Engineer: What surface does this minibinder cover?

Analyst: Two helices and nearby residues of a bacterial ester cyclase, where charged side chains surround a small nonpolar patch. All structures and outcomes here are computed, not measured.

Engineer: The target is MTHTRTRDELVARLVRAGELEISGESQQEADSYFDTENFAFHGPDGFDSDYAGLTEYFQSIRAAFEDRTIRRGIIIAEGDRIACQTWIEGTFTGPFTHSPVGKLEPNGARIVWDLMNMFRFDNRGRLVEEFVRTDNRSFLRQLGAEVT

The starting binder, our first template, is SMRERIAAISKEIRESIKRIFELADEGASDEEINEELTKFGELGSEYLENYGEDPTETEYLRLLGMFYALNDEFDLEDNEAMQKLKELLEARQ

This is the structural model for those sequences.
Amino acid sequence: MTHTRTRDELVARLVRAGELEISGESQQEADSYFDTENFAFHGPDGFDSDYAGLTEYFQSIRAAFEDRTIRRGIIIAEGDRIACQTWIEGTFTGPFTHSPVGKLEPNGARIVWDLMNMFRFDNRGRLVEEFVRTDNRSFLRQLGAEVT
Amino acid sequence: SMRERIAAISKEIRESIKRIFELADEGASDEEINEELTKFGELGSEYLENYGEDPTETEYLRLLGMFYALNDEFDLEDNEAMQKLKELLEARQ
Repeated sequence: MTHTRTRDELVARLVRAGELEISGESQQEADSYFDTENFAFHGPDGFDSDYAGLTEYFQSIRAAFEDRTIRRGIIIAEGDRIACQTWIEGTFTGPFTHSPVGKLEPNGARIVWDLMNMFRFDNRGRLVEEFVRTDNRSFLRQLGAEVT
Repeated sequence: SMRERIAAISKEIRESIKRIFELADEGASDEEINEELTKFGELGSEYLENYGEDPTETEYLRLLGMFYALNDEFDLEDNEAMQKLKELLEARQ
């Protein structure tokens, strides 16, 4: 091959991994898309974590939100990196322990994570690094948190 | 209806890959895993060849991602059903 991995392969791995993190259907399959020992997550507001921390975050989302969906918008791939738009949605029906401001009680609203993501893959096609940026002020308002 | 059959196949595909990973985690034999891989390959091929309009890009990418996860974790070379699925996926790339 002229390079190690095609765009379609990396995008396919990304799409399926995201769906599993949101659905929780199979943690075993979800793990297979990551280099779980070396994965680095760089979230908004300086939230940095390893794979275990990211897994706990998605567990908190599944506990707090019903009718969850994920979709991607624009996807730009070059080499071992993908940048994309992402929308995660859910109805806020249970306590959200891992919000940007700590535990929040549900407000019944339809919440949208309106994200810009960057991903890096290793030479085996596993996710090794992710950066996420969002408008945290907008997100906190949706959750019913005070924003200054 | 055809829509109902397509939805059923899609659910069966997701259940099959979940079962394959569970078998591997439980230390099941290569033979047990290969039987479920064959089921996955047959379901994936049936989905691609026979049901309605071409899959949407999202549905195609979902199946393609599952294929790559299985190809990473298992030796698919001697599994005829998975090799057929691979060929169908490659024809669409």

What does histidine in place of the binder's Asp25 do?

Analyst: It is predicted to improve binding. On helix 1, aspartate only grazes target Gln28, while histidine rests against it, probably because its ring offers more surface. This becomes the template.

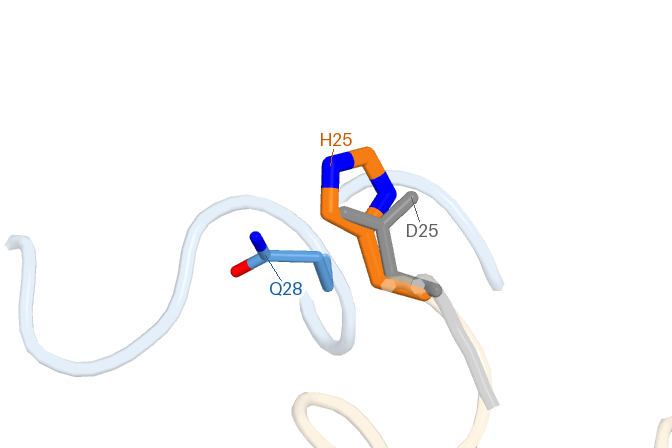
Histidine (orange) in place of Asp25 (gray), with target Gln28 (blue). Throughout, dashed lines are the polar contacts of just the one model drawn; the text follows the consensus of the predictions, so the two can differ.

Engineer: And histidine in place of Phe21, with serine in place of Gly65?

Analyst: The predicted effect is strongly negative. Phe21 on helix 1 covers target Gln28, Glu29 and Ser32, and Gly65 on helix 3 makes a backbone hydrogen bond to target Tyr33. The new design cannot be placed reliably, and neither mutation can be singled out.

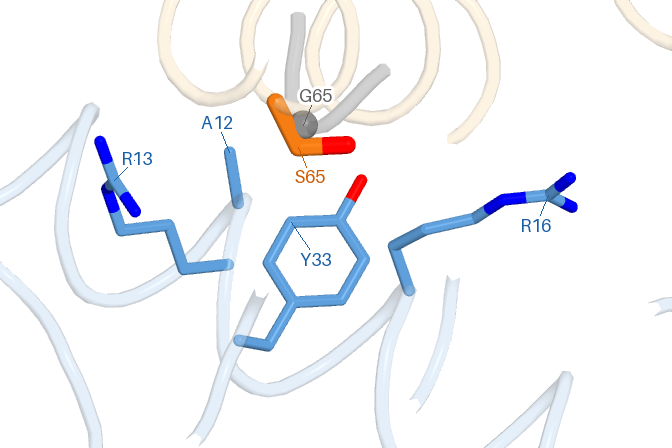
Serine in place of Gly65, with target Ala12, Arg13, Arg16 and Tyr33.

Engineer: Phenylalanine in place of Asn71?

Analyst: That is expected to reduce affinity. Neither side chain makes a lasting target contact from this helix 3 position, so the contacts don't explain it.

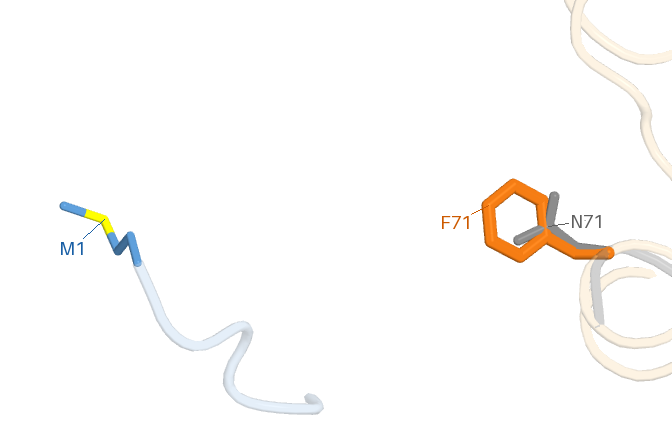
Phenylalanine in place of Asn71, with target Met1.

Engineer: What about serine in place of Arg62 and methionine in place of Gln93?

Analyst: Together they are expected to enhance affinity, and both join the template. Arg62 on helix 3 forms a salt bridge with target Glu19 but lies near target Arg16. Serine hydrogen-bonds to that glutamate, plausibly avoiding repulsion between the arginines. The binder's last residue only brushes the target either way, though its share isn't isolated.

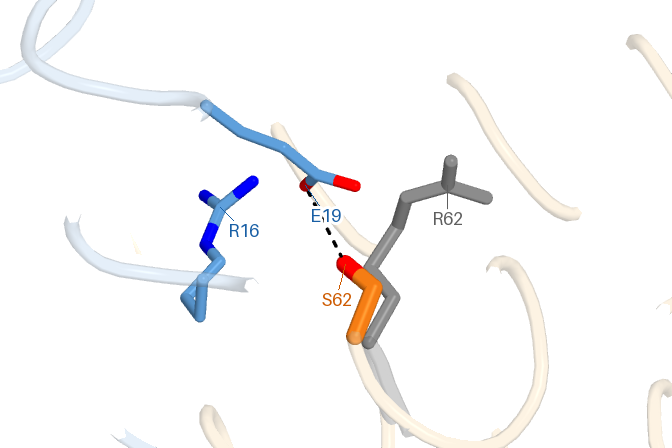
Serine in place of Arg62, with target Arg16 and Glu19.

Engineer: Isoleucine in place of Pro55, valine in place of Ala69 and glutamate in place of Asn71?

Analyst: The predicted effect is positive, so all three carry forward. On helix 3, alanine touches target Tyr33, while valine also reaches target Ser32. That fuller packing may help, although binder Gly65 loses its hydrogen bond. Loop position 55 and position 71 have no stable target contact but could still contribute.

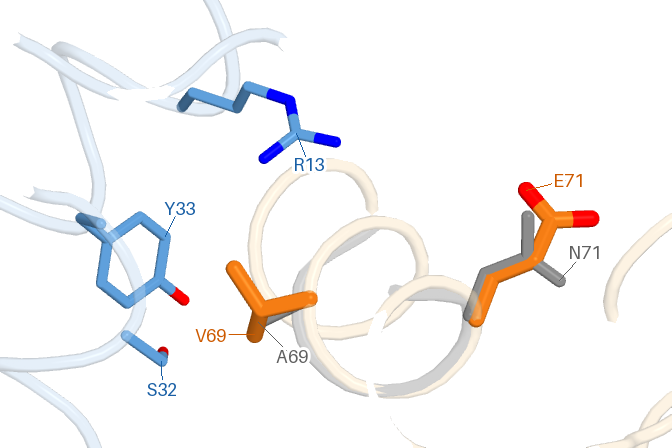
Valine in place of Ala69 and glutamate in place of Asn71, with target Arg13, Ser32 and Tyr33.

Engineer: Then serine in place of Val69?

Analyst: Predicted binding is essentially unchanged, and valine stays. Serine still touches target Tyr33 and hydrogen-bonds to target Ser32, while binder Gly65 regains its bond. Polar contacts may make up for lost bulk.

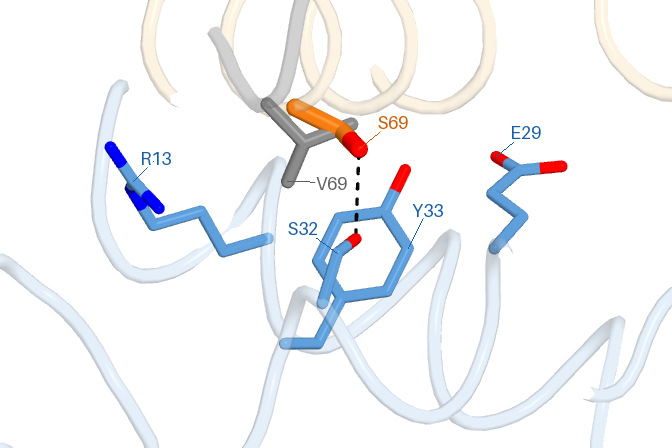
Serine in place of Val69, with target Arg13, Glu29, Ser32 and Tyr33.

Engineer: Isoleucine in place of Thr58, with glutamate in place of Leu64?

Analyst: This pair on helix 3 is predicted to impair binding severely, and no dependable complex emerges. Thr58 skims target Val15 and Glu19, while Leu64 lies against target Ala12. A carboxylate may be unwelcome beside that alanine and target Asp8, but the two mutations aren't separated.

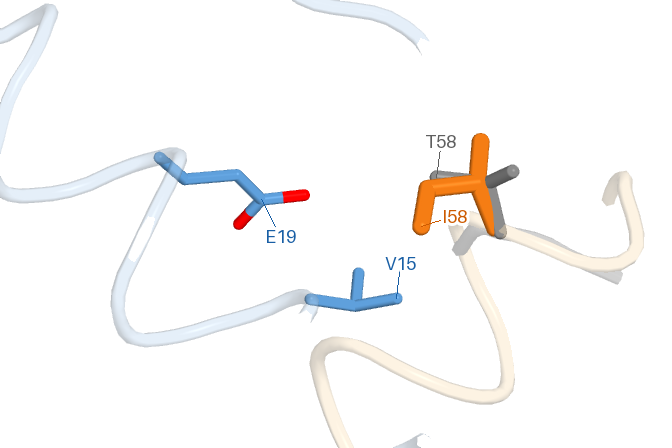
Isoleucine in place of Thr58, overlaid on the template's pose, with target Val15 and Glu19.

Engineer: How about asparagine in place of both His25 and Gly65, plus aspartate in place of Val69?

Analyst: They are expected to reduce affinity greatly. The binder shifts, with Asn65 bonding to the backbone of target Glu9 and Asp69 forming salt bridges with target Arg5 and Arg13. Position 25 loses target Gln28, and position 69 leaves target Ser32 and Tyr33. The new polar contacts apparently cannot replace the original fit.

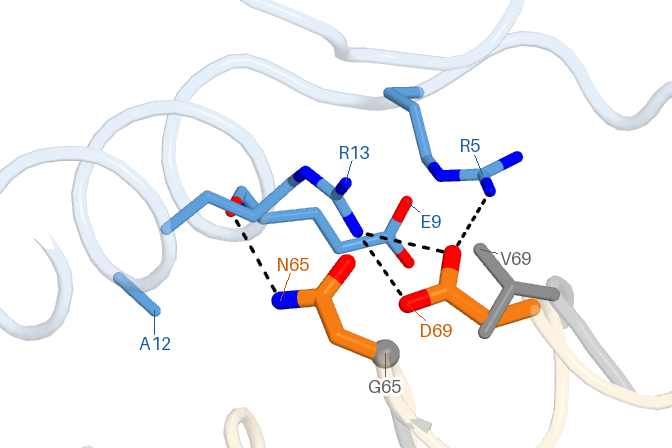
Asparagine in place of Gly65 and aspartate in place of Val69, with target Arg5, Glu9, Ala12 and Arg13 and the old binder overlaid on the new pose.

Engineer: Leucine in place of both Phe21 and Met66, and alanine in place of Glu22?

Analyst: The predicted effect is sharply negative, with no trustworthy placement. In the template, Phe21 covers its patch, neighboring Glu22 makes a backbone hydrogen bond to target Gln28, and Met66 on helix 3 lies along target Arg16. Branched leucine may substitute poorly for a flat ring or a flexible methionine.

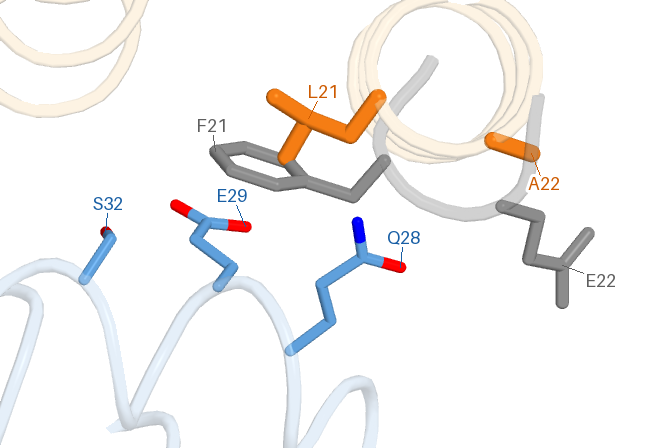
Leucine in place of Phe21 and alanine in place of Glu22, with target Gln28, Glu29 and Ser32.

Engineer: Tryptophan in place of Glu22, with glutamate in place of Leu64?

Analyst: This design is predicted to impair binding greatly. The old residues meet target Gln28 and Ala12, and the new ones cannot be located reliably. A second large loss involving Glu64 casts suspicion on that charge, without clearing the bulky tryptophan.

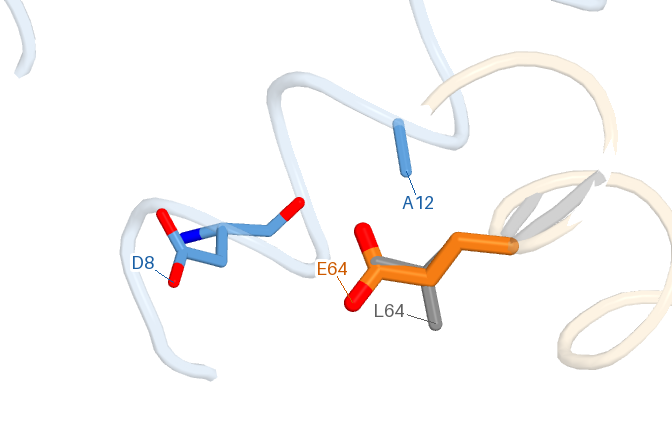
Glutamate in place of Leu64, overlaid on the template's pose, with target Asp8 and Ala12.

Engineer: Asparagine in place of both Ile17 and Met66?

Analyst: The predicted effect is negative. Ile17 on helix 1 leans on target Glu29, and both asparagines now hydrogen-bond to that glutamate. Position 66 keeps target Arg16, but binder Phe21 loses target Ser32. The added bonds may not repay the cost of stripping water from polar groups.

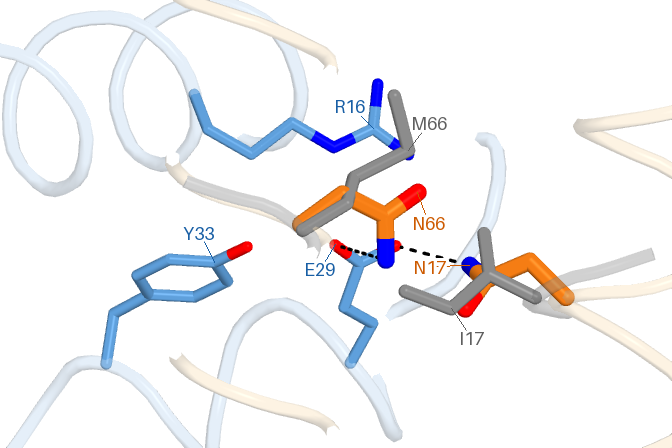
Asparagine in place of Ile17 and Met66, with target Arg16, Glu29 and Tyr33.

Engineer: Asparagine in place of His25, arginine in place of Ser62 and alanine in place of Gly65?

Analyst: That combination is expected to reduce affinity. Asn25 still touches target Gln28. Arg62 recovers its salt bridge to target Glu19 but again approaches the positive target Arg16. Ala65 presses on target Ala12, Arg16 and Tyr33, which glycine only skirts.

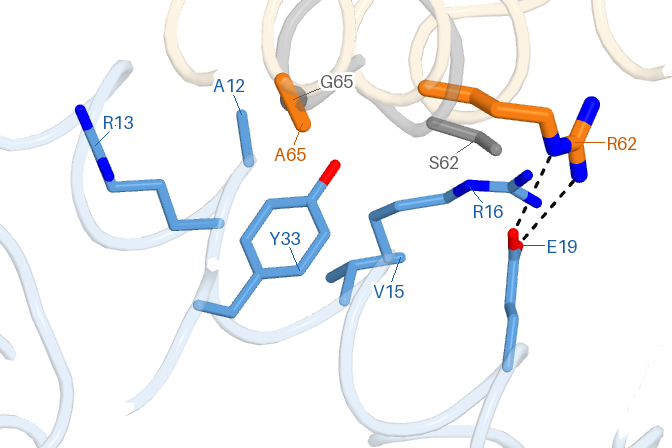
Alanine in place of Gly65 and arginine in place of Ser62, with target Ala12, Arg16, Glu19 and Tyr33.

Engineer: And alanine in place of Gly65 alone?

Analyst: It too is predicted to impair binding. Alanine makes the same contacts, and in both designs binder Leu61 loses target Val15. Even a methyl group seems to wedge the helices apart.

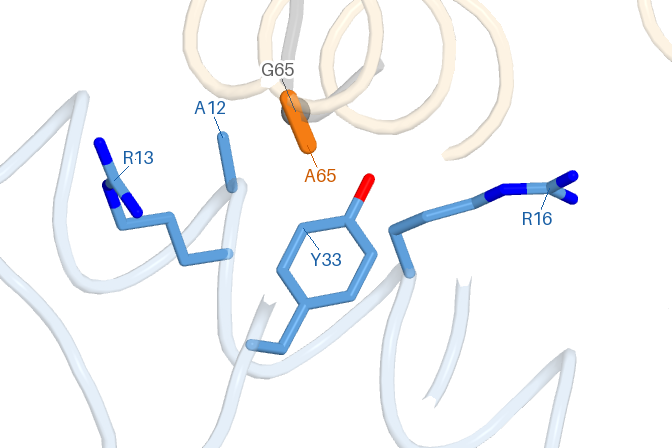
Alanine in place of Gly65, with target Ala12, Arg13, Arg16 and Tyr33.

Engineer: Arginine in place of Ile17, tryptophan in place of Leu61 and serine in place of Leu64?

Analyst: These are expected to reduce affinity drastically, leaving no credible arrangement. Ile17 meets target Glu29, both helix 3 leucines cover target Ala12, and Leu61 also reaches target Val15. Changing charge, size and polarity together probably disrupts that packing.

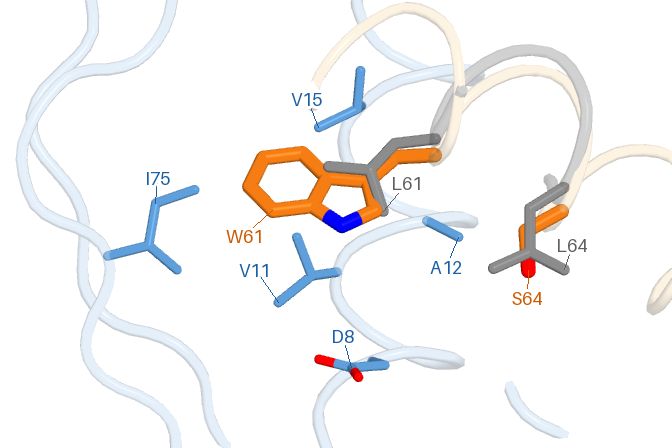
Tryptophan in place of Leu61 and serine in place of Leu64, with target Asp8, Val11, Ala12 and Val15.

Engineer: Glutamine in place of Glu15, lysine in place of Glu53 and threonine in place of Tyr68?

Analyst: The predicted effect is about neutral, so the template stays. Positions 15, on helix 1, and 53, in a loop, have no persistent target contact. On helix 3, threonine keeps tyrosine's contacts with target Glu9 and Arg13 and adds hydrogen bonds to target Arg5 and Arg13, suggesting the ring is dispensable.

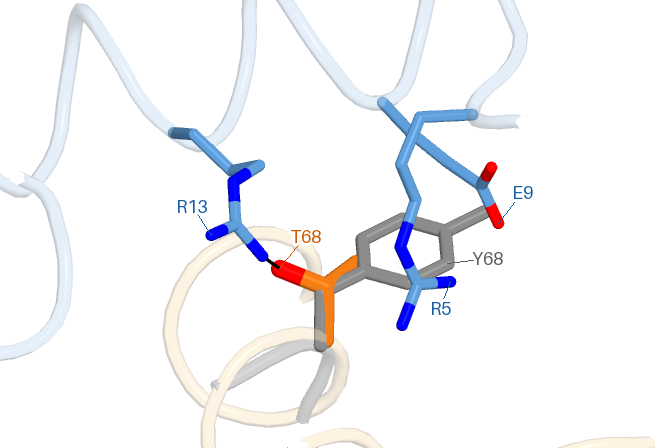
Threonine in place of Tyr68, with target Arg5, Glu9 and Arg13.

Engineer: Tyrosine in place of Phe21, with aspartate in place of Glu73?

Analyst: Expected affinity hardly moves, and neither is kept. Tyrosine preserves the ring's contacts and hydrogen-bonds to target Ser32. On helix 3, aspartate turns glancing contacts into a hydrogen bond with that serine and a salt bridge with target Arg126. Competition from water may cancel those gains.

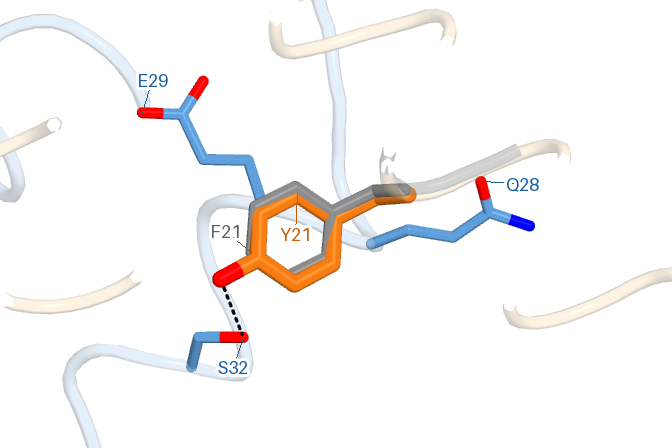
Tyrosine in place of Phe21, with target Gln28, Glu29 and Ser32.

Engineer: Which design is best overall?

Analyst: The template carrying His25, Ile55, Ser62, Val69, Glu71 and Met93. It is predicted to bind far better than the start, with a confidently modelled interface. Its sequence is SMRERIAAISKEIRESIKRIFELAHEGASDEEINEELTKFGELGSEYLENYGEDITETEYLSLLGMFYVLEDEFDLEDNEAMQKLKELLEARM

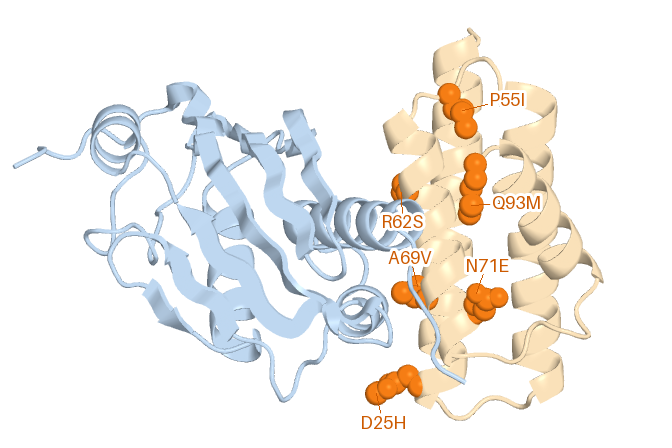
The final complex, with the target pale blue, the binder pale orange and the mutated side chains as orange spheres.

Engineer: So what does this target want from a binder?

Analyst: The predictions favor close packing by helices 1 and 3. On helix 1, that means nonpolar Ile17 against target Glu29, phenylalanine or tyrosine at 21, and His25 against target Gln28. On helix 3, they favor leucines at 61 and 64 over the nonpolar patch, glycine at 65, Met66 along target Arg16, and a small neutral partner at 62 for target Glu19. Position 68 accepts tyrosine or threonine, and 69 valine or serine. Binder Arg14 and Asp72 form salt bridges with target Glu25 and Arg13, though no mutation tests them.

The predictions disfavor alanine at 65 and phenylalanine at 71, each shown alone. Less certainly, because the mutations come in groups, they disfavor larger residues at 65, arginine at 62, and polar replacements at 17, 64 or 66. Extra hydrogen bonds and salt bridges do not by themselves raise predicted affinity.